Biochemist: How does a small protein grip a surface that mixes greasy side chains with charged and polar groups, burying the former without stranding the latter away from water? That is the problem at this site on calpastatin from Hymenobacter lapidarius.

The target sequence is: MGTTNNMQRFVDAQASSYQTALSEIKNGKKRSHWMWYIFPQIQGLGLSETARFYALADVREAAAYLAHPVLGSRLLEISRALLRLESADARHILGSPDDLKLKSSMTLFALVGTDPVFQQVLNKFYQGSPDDKTLRIVAAQ

The starting design, a 75-residue minibinder, is: QAKGVKLSKKERKELKQRIYARIFKRFGVKPGGSPSKRNRKQSKRLRKELDKILSKMSPERLIKFAKLLEEFEKQ

Backbone model:
């Protein structure tokens, strides 16, 4: 088993915040700070200490996140909640730059996962276009 | 054995085409939509960025990336 303790940082952050994040998404507007650990990105995109702390090191860690019984289930649930929204305007729902973080996160999980939800989010909010910075980082690893 | 991997020009081209096909299938063309000028421009841009990425890869990394995409697609 790899570094299962790496997933604990997400479990800890989400213990008090996941239901708030889900509720805000269901209501069509992000109002609090949870983007880094609810929609994780590949390492190399964010420069802040927080962005680096919650970044996924590689595609193996992204796959492990998705396979995690709590974290993976939550990611599927909140991604499906985005699909149920009438609005397709990620910038309005999430603000800047969190709309870009969603694109990068959905690109990463569409690569490592089999559930169609991640590509469906890209289709709805980004005309199906993946985040090329994410593709570049993954290809270079 | 993957140590000191060599790829002929033909083998490299075939491997890149496999990568393109998988990436474009997943991201390049939306299901059920007709091609539009905008969609063609976006697909061209994605191809150009992929050309940049893949042209600089070692044979070992090309093989690894192609296998990675194939592995996740089969699930």
């Amino acid at each position: 088993m790899g570094t299962t303790n790496n997933m604990q940082r997400f479990v800890d952050a989400q213990a008090s915040s996941y239901q708030t994040a889900l509720s805000e998404i269901k209501n069509g507007k992000k109002r609090s700070h949870w983007m880094w650990y609810i929609f994780p990105q590949i390492q190399g995109l964010g420069l802040s200490e927080t962005a680096r702390f919650y970044a996924l090191a590689d595609v193996r860690e992204a796959a492990a996140y998705l396979a995690h019984p709590v974290l993976g289930s939550r990611l599927l649930e909140i991604s499906r909640a985005l699909l149920r929204l009438e609005s397709a305007d990620a910038r309005h729902i999430l603000g800047s730059p969190d709309d870009l973080k969603l694109k990068s996160s959905m690109t990463l999980f569409a690569l490592v996962g089999t559930d169609p939800v991640f590509q469906q989010v890209l289709n709805k909010f980004y005309q199906g276009s993946p985040d090329d910075k994410t593709l570049r980082i993954v290809a270079a690893q | 054995q993957a140590k000191g991997v060599k790829l002929s020009k033909k083998e490299r081209k075939e491997l890149k085409q496999r990568i393109y096909a998988r990436i474009f299938k997943r991201f390049g063309v939306k299901p059920g939509g007709s091609p539009s000028k905008r969609n063609r421009k976006q697909s061209k841009r994605l191809r150009k960025e992929l050309d940049k990425i893949l042209s600089k890869m070692s044979p070992e990394r090309l093989i690894k990336f192609a296998k990675l995409l194939e592995e996740f697609e089969k699930q």

Structural biologist: Every structure and effect here comes from a structural model, so each is plausible but unmeasured. Each step makes replacements in the binder and is compared with the running best, initially the starting design.

Biochemist: Take F65L. Is predicted binding stronger or weaker?

Structural biologist: Weaker. F65, in the binder's third helix, rests against target A139. With leucine, the model cannot place the binder reliably. Perhaps a broad ring covers that small alanine better than a branched chain does.

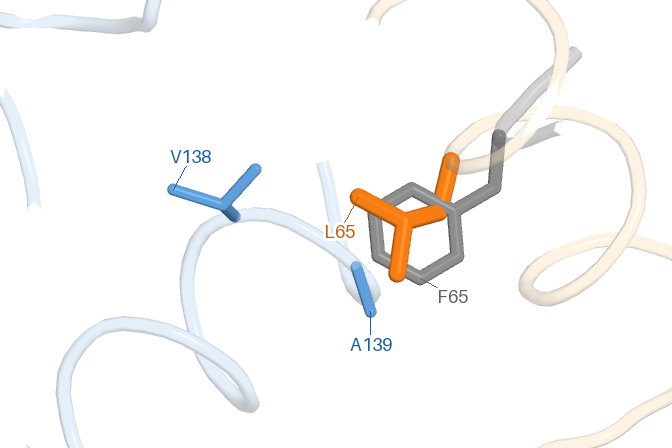
F65L near target V138 and A139, with the old side chain gray, the new one orange and target residues blue. Here and below, any dashes link polar atoms that lie close in one sampled model; the text follows the consensus of the predictions, so the two can differ.

Biochemist: Does F65M with Q75N improve predicted binding?

Structural biologist: No, it makes it worse. Methionine replaces the ring over target A139, while asparagine shortens the binder's terminal residue, which lies against target T114. No dependable complex emerges, and either replacement could be responsible.

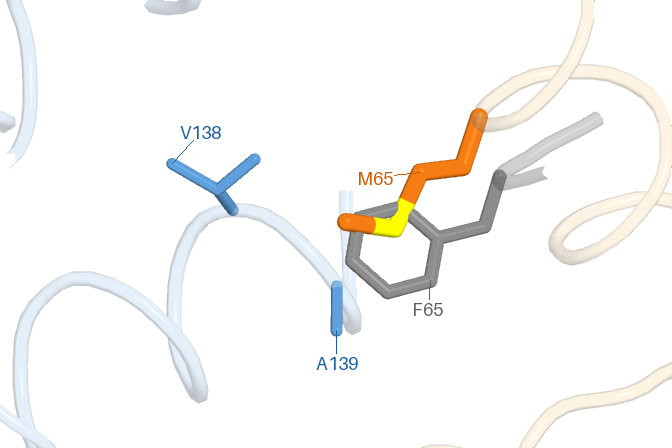
F65M beside target V138 and A139.

Biochemist: Is complex formation predicted to be favoured or disfavoured by R26G?

Structural biologist: Disfavoured. R26, in the binder's first helix, hydrogen-bonds to the backbone of target A110 and G113. Glycine leaves the binding geometry uncertain. It offers no side chain and tends to loosen helices, and either could matter.

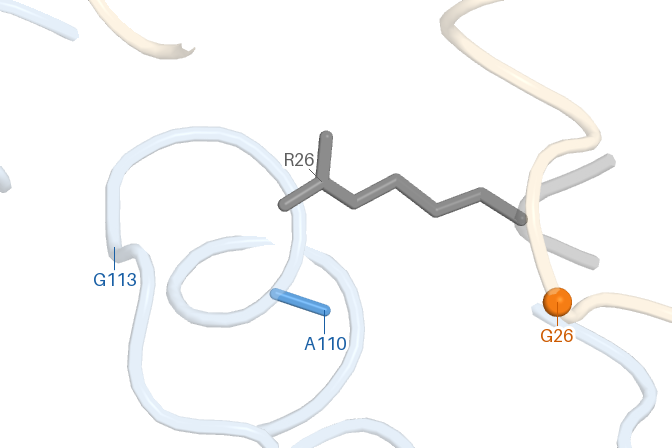
R26G beside target A110 and G113.

Biochemist: Would F27S with F72Q be expected to mature affinity?

Structural biologist: No, predicted affinity erodes. Binder F27, in the first helix, nestles among target T107, A110, L111, L122 and P130; F72, in the third, covers target A63 and V112. The variant has no settled position, plausibly because both hydrophobic patches lose their rings to smaller polar groups.

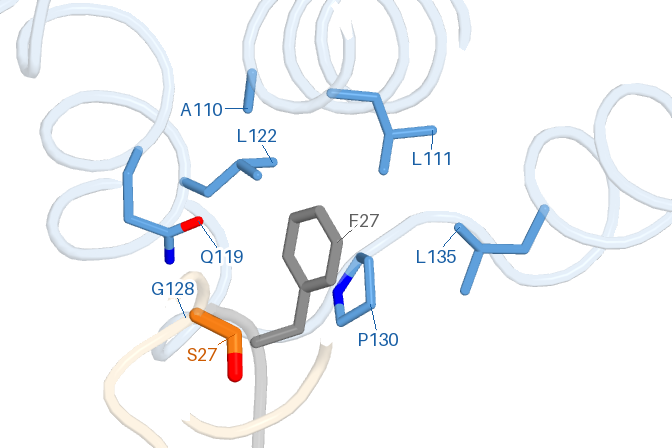
F27S, overlaid on the earlier pose, near target A110, L111, L122 and P130.

Biochemist: Might the R38L and E49W variant be expected to bind more poorly?

Structural biologist: Yes, poorer binding is expected. Both sit in the binder's second helix. R38 only grazes target Q127, while E49 forms a salt bridge with target R136 but also lies near the like-charged D132. Tryptophan would remove attraction and repulsion alike. With no trustworthy pose, I cannot apportion the loss.

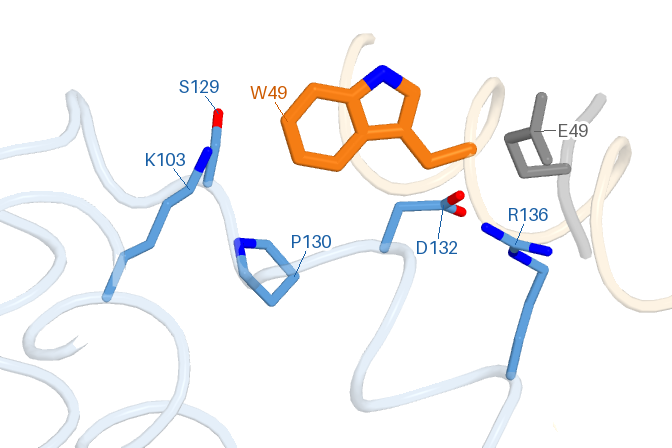
E49W near target P130, D132 and R136.

Biochemist: For R61Y with K64L, which way does predicted binding move?

Structural biologist: Downward. From the binder's third helix, R61 hydrogen-bonds to the backbone of target A140 and Q141, and K64 to that of Q141. The variant's placement is unresolved. Long, positive donors probably suit those backbone oxygens better than this more hydrophobic pair.

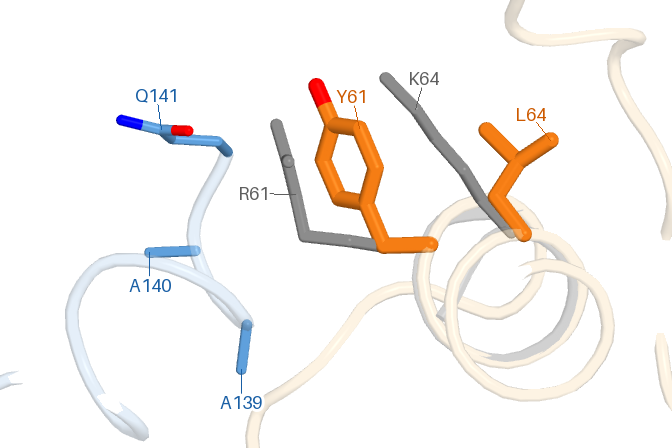
R61Y and K64L, overlaid on the earlier pose, near target A139, A140 and Q141.

Biochemist: For R26Y, is the prediction stronger or weaker binding?

Structural biologist: Weaker. Arginine's bonds to the backbone of target A110 and G113 give way to no clear arrangement. A rigid aromatic ring may fit this spot badly, though that is an inference.

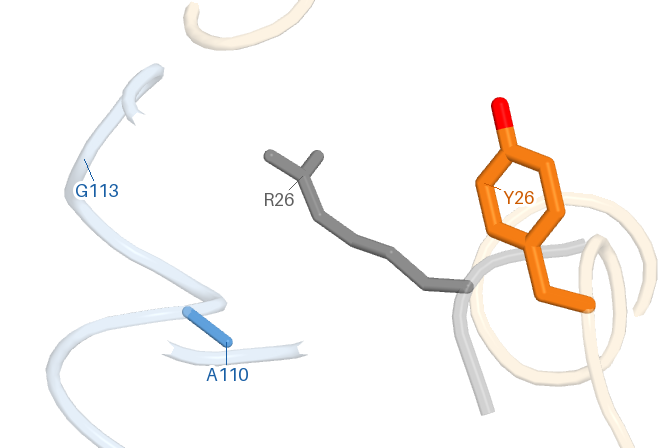
R26Y, overlaid on the earlier pose, beside target A110 and G113.

Biochemist: Does K30S with M57F improve binding in the model?

Structural biologist: No, it worsens it. Both are in binder loops: K30 brushes target N123 and Q127, and M57 leans on target A139. The model finds no convincing fit. Phenylalanine might crowd the alanine, but the serine's effect cannot be separated out.

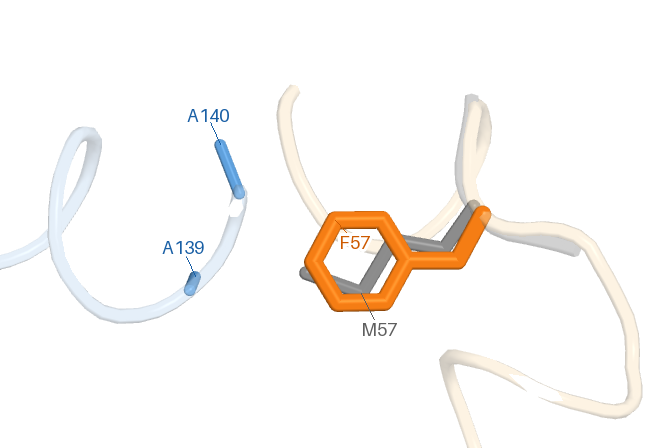
M57F beside target A139 and A140.

Biochemist: Does the model favour or disfavour complex formation with F72W?

Structural biologist: It disfavours it. Phenylalanine lies on target A63 and V112, whereas tryptophan yields no reliable pose. Its larger double ring may be more than this patch accommodates.

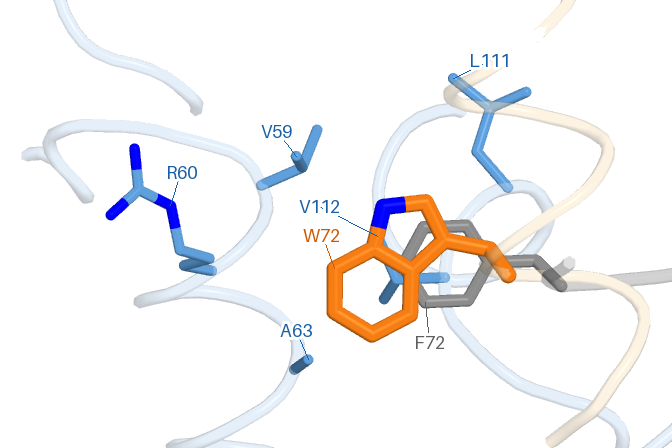
F72W near target V59, A63, L111 and V112.

Biochemist: Would F72I count as affinity-maturing?

Structural biologist: No, predicted affinity stays flat. Isoleucine keeps target V112 and trades A63 for V59, while binder F27 picks up target L135. A compact hydrophobe apparently serves about as well as the ring. The starting design remains the running best.

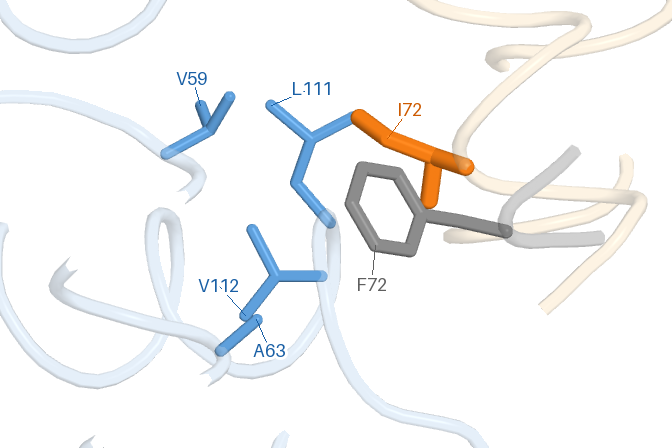
F72I among target V59, A63, L111 and V112.

Biochemist: Might F27Y with M57L be expected to bind more poorly?

Structural biologist: No, it should bind far better, and both replacements enter the running best. Y27 keeps the packing on target T107, A110, L122 and P130, exchanges L111 for Q119 and L135, and hydrogen-bonds to the backbone of T107. Its own backbone bonds to Q119. L57 touches target A139 as methionine did, and binder R26 now packs against target L111 and bonds to its backbone.

Biochemist: Which replacement deserves the credit?

Structural biologist: Neither is isolated. Tyrosine is chemically attractive because it preserves the ring while adding a hydroxyl that can satisfy a backbone group, but leucine may contribute too.

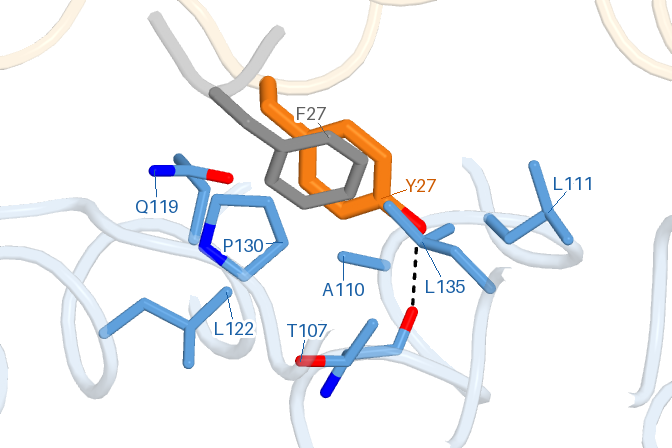
F27Y among target T107, A110, L111, Q119, L122, P130 and L135.

Biochemist: On this new running best, which way does F72I move predicted binding?

Structural biologist: Neither way appreciably, so F72 stays. Here the ring covers target V59, A63 and V112, while isoleucine meets L111 and V112. Binder Q42 gains contact with target Q127, and binder R26 loses its bond to target A110. Again, one hydrophobic arrangement seems to substitute for another.

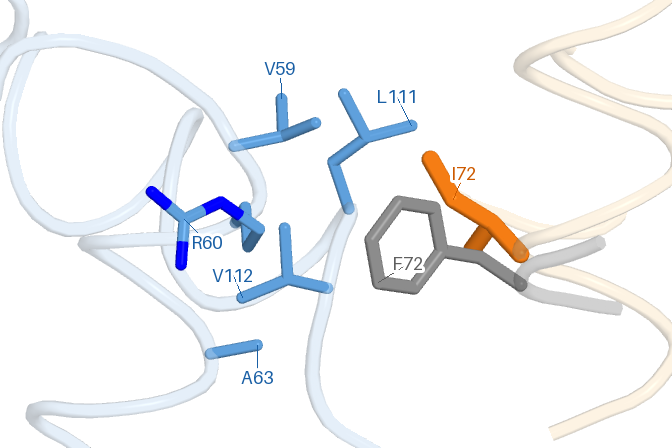
F72I near target V59, R60, A63, L111 and V112.

Biochemist: Is Y27W predicted to bind more strongly or more weakly?

Structural biologist: Far more weakly. Tyrosine fits among target T107, L122, P130 and L135 while bonding to the T107 backbone; tryptophan leaves the complex ill-defined. It is wider and has its donor in a different place, so it probably matches neither the shape nor the bond.

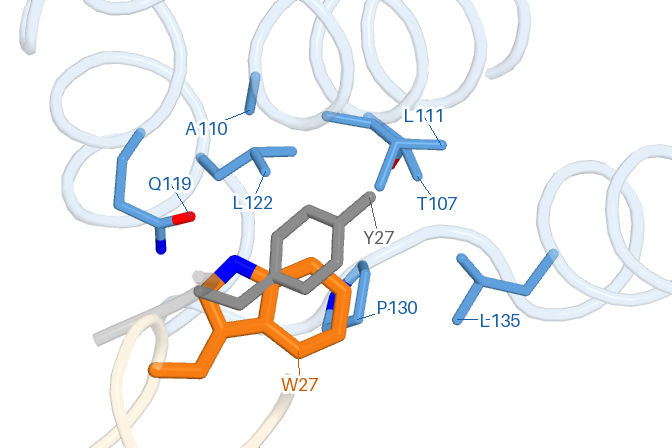
Y27W, overlaid on the earlier pose, among target T107, L122, P130 and L135.

Biochemist: Does I53A with F65D improve predicted binding?

Structural biologist: No, it makes it much worse. I53, in the binder's second helix, lies against target L135 and R136, and F65 covers target A139. No credible pose remains. Alanine would withdraw packing and aspartate would put charge against a nonpolar surface, so both are suspects.

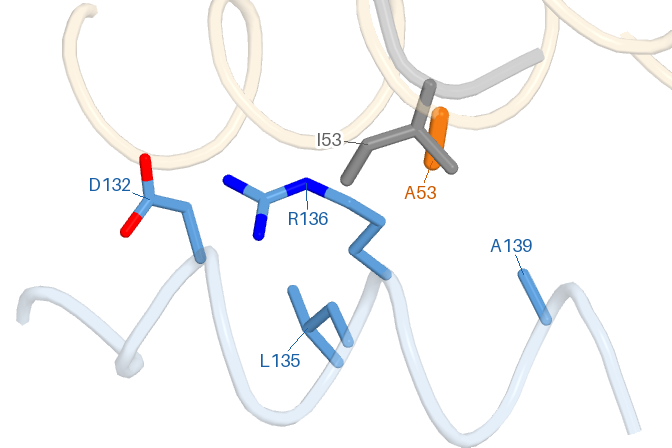
I53A, overlaid on the earlier pose, near target D132, L135, R136 and A139.

Biochemist: Is complex formation expected to be favoured or disfavoured by K64M with Q75Y?

Structural biologist: Strongly disfavoured. Binder K64 packs against target Q141 and bonds to its backbone, while binder Q75 just skims target V112 and T114. The variant cannot be positioned with confidence. Methionine lacks lysine's hydrogen-bond donor, but the added tyrosine bulk could also hurt.

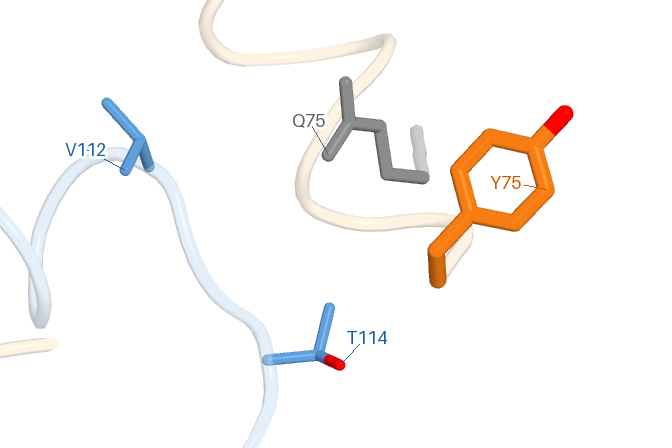
Q75Y beside target V112 and T114.

Biochemist: Would Y27R with R61K be predicted to mature affinity?

Structural biologist: No, it erodes predicted affinity sharply, with no firm binding mode. Arginine would bring charge into the largely nonpolar surroundings of binder Y27, including target L122 and L135. Lysine keeps R61's charge but may not reproduce its bonds to the backbone of target A140 and Q141. Their shares are unknown.

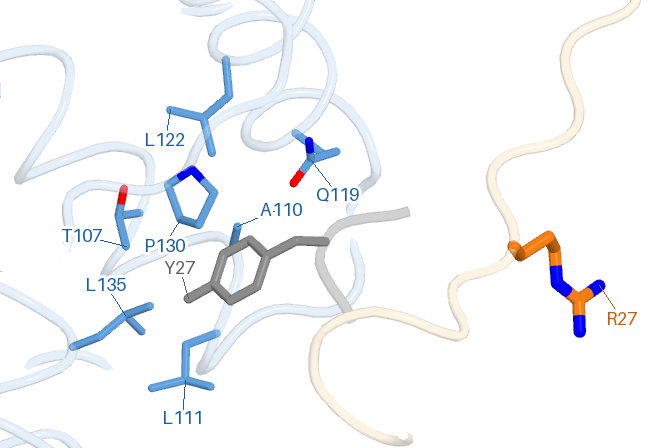
Y27R, overlaid on the earlier pose, among target T107, L122, P130 and L135.

Biochemist: Might the L57D and F72Y variant be expected to bind more poorly?

Structural biologist: Yes, far poorer binding is expected. Binder L57 meets target A139, and binder F72 meets target V59, A63 and V112. The variant's orientation is uncertain. Each replacement adds polarity at a hydrophobic contact, which may cost water interactions without supplying a partner.

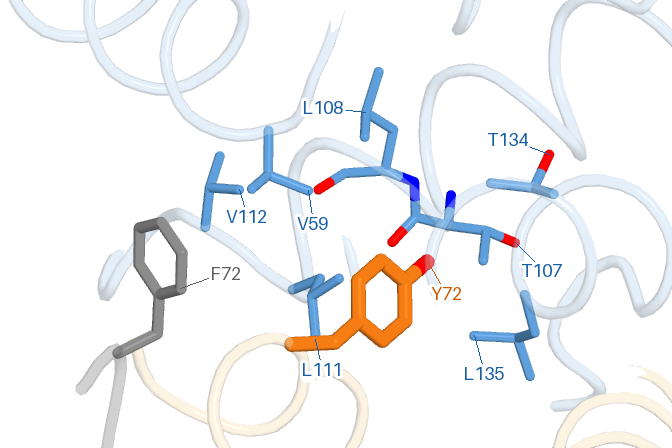
F72Y, overlaid on the earlier pose, near target V59, L111 and V112.

Biochemist: For F65P with L68R, what is the direction of any predicted change?

Structural biologist: Steeply downward. The binder's third helix presents F65 to target A139 and L68 to target V59, and the variant has no well-supported pose. Proline could distort that helix, while arginine would put charge against a valine, next to the target's positive R60.

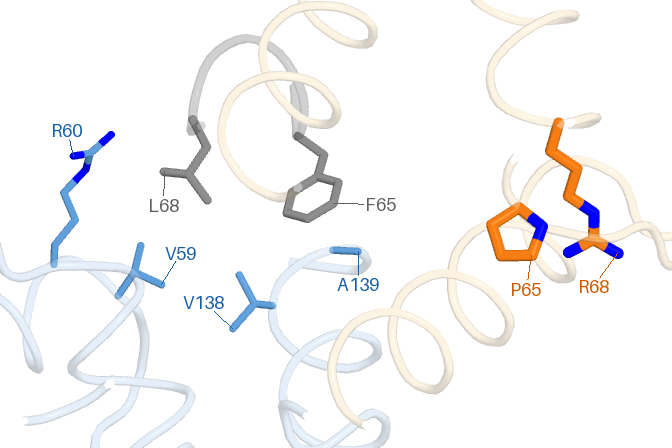
L68R and F65P, overlaid on the earlier pose, near target V59, R60, V138 and A139.

Biochemist: For R26L, is predicted binding stronger or weaker?

Structural biologist: Stronger, and it becomes the running best. Arginine bonds to the backbone of target A110, L111 and G113 and packs on L111; leucine only lightly touches A110, L111 and Q119. Binder L69 gains contact with target L111, while binder Y27 loses its packing and backbone bond with target Q119.

Those contacts do not readily explain the gain, but arginine's bonds are evidently dispensable here. Leucine may support the helix better than glycine and take less room than tyrosine, although those two replacements were made in the starting design.

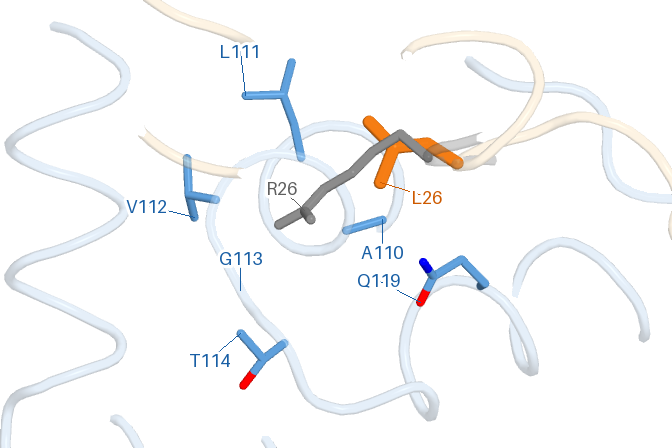
R26L near target A110, L111, G113 and Q119.

Biochemist: Which design comes out best overall?

Structural biologist: The one carrying R26L, F27Y and M57L. It is predicted to bind far better than the start, with a confidently modelled interface.

Its sequence is: QAKGVKLSKKERKELKQRIYARIFKLYGVKPGGSPSKRNRKQSKRLRKELDKILSKLSPERLIKFAKLLEEFEKQ

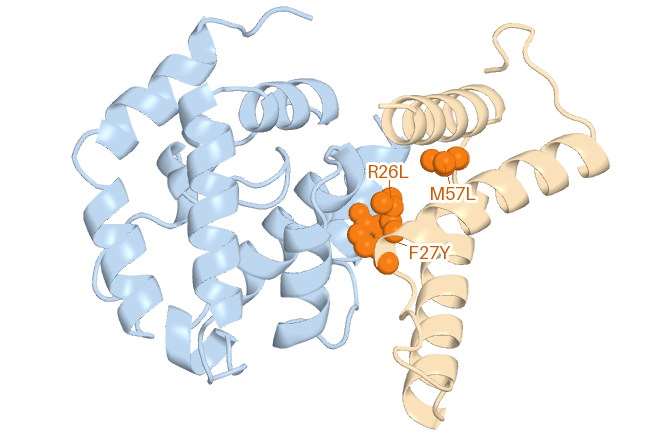
The final complex, with the target pale blue, the binder pale orange and side chains that differ from the start as orange spheres.

Biochemist: So what does this target want from a binder?

Structural biologist: The predictions favour hydrophobic packing of the proper size, supported by hydrogen bonds to the target's backbone. At binder position 27, they favour tyrosine, bonded to target T107 and surrounded by L122, P130 and L135. At 26, leucine does better than arginine alongside that tyrosine.

Phenylalanine is preferred at binder 65, over target V138 and A139, while 72 accepts phenylalanine or isoleucine against the patch around target V112. The binder's aliphatic residues complete the surface: L46 on target P130, I53 on L135 and R136, L57 on A139, L68 on V59 and L69 on L111.

Binder R61 and K64 seem worth keeping as donors to the target's terminal backbone, though they are only replaced in combinations. Binder Q42 and Q75 add hydrogen bonds to target Q127 and V112 respectively, and binder E71 forms a salt bridge with target R60.

The predictions argue against tryptophan at 27 or 72, glycine or tyrosine at 26, and leucine at 65. Less directly, since the evidence comes from paired replacements, they discourage proline in the third helix and charged or small polar side chains at the hydrophobic contacts.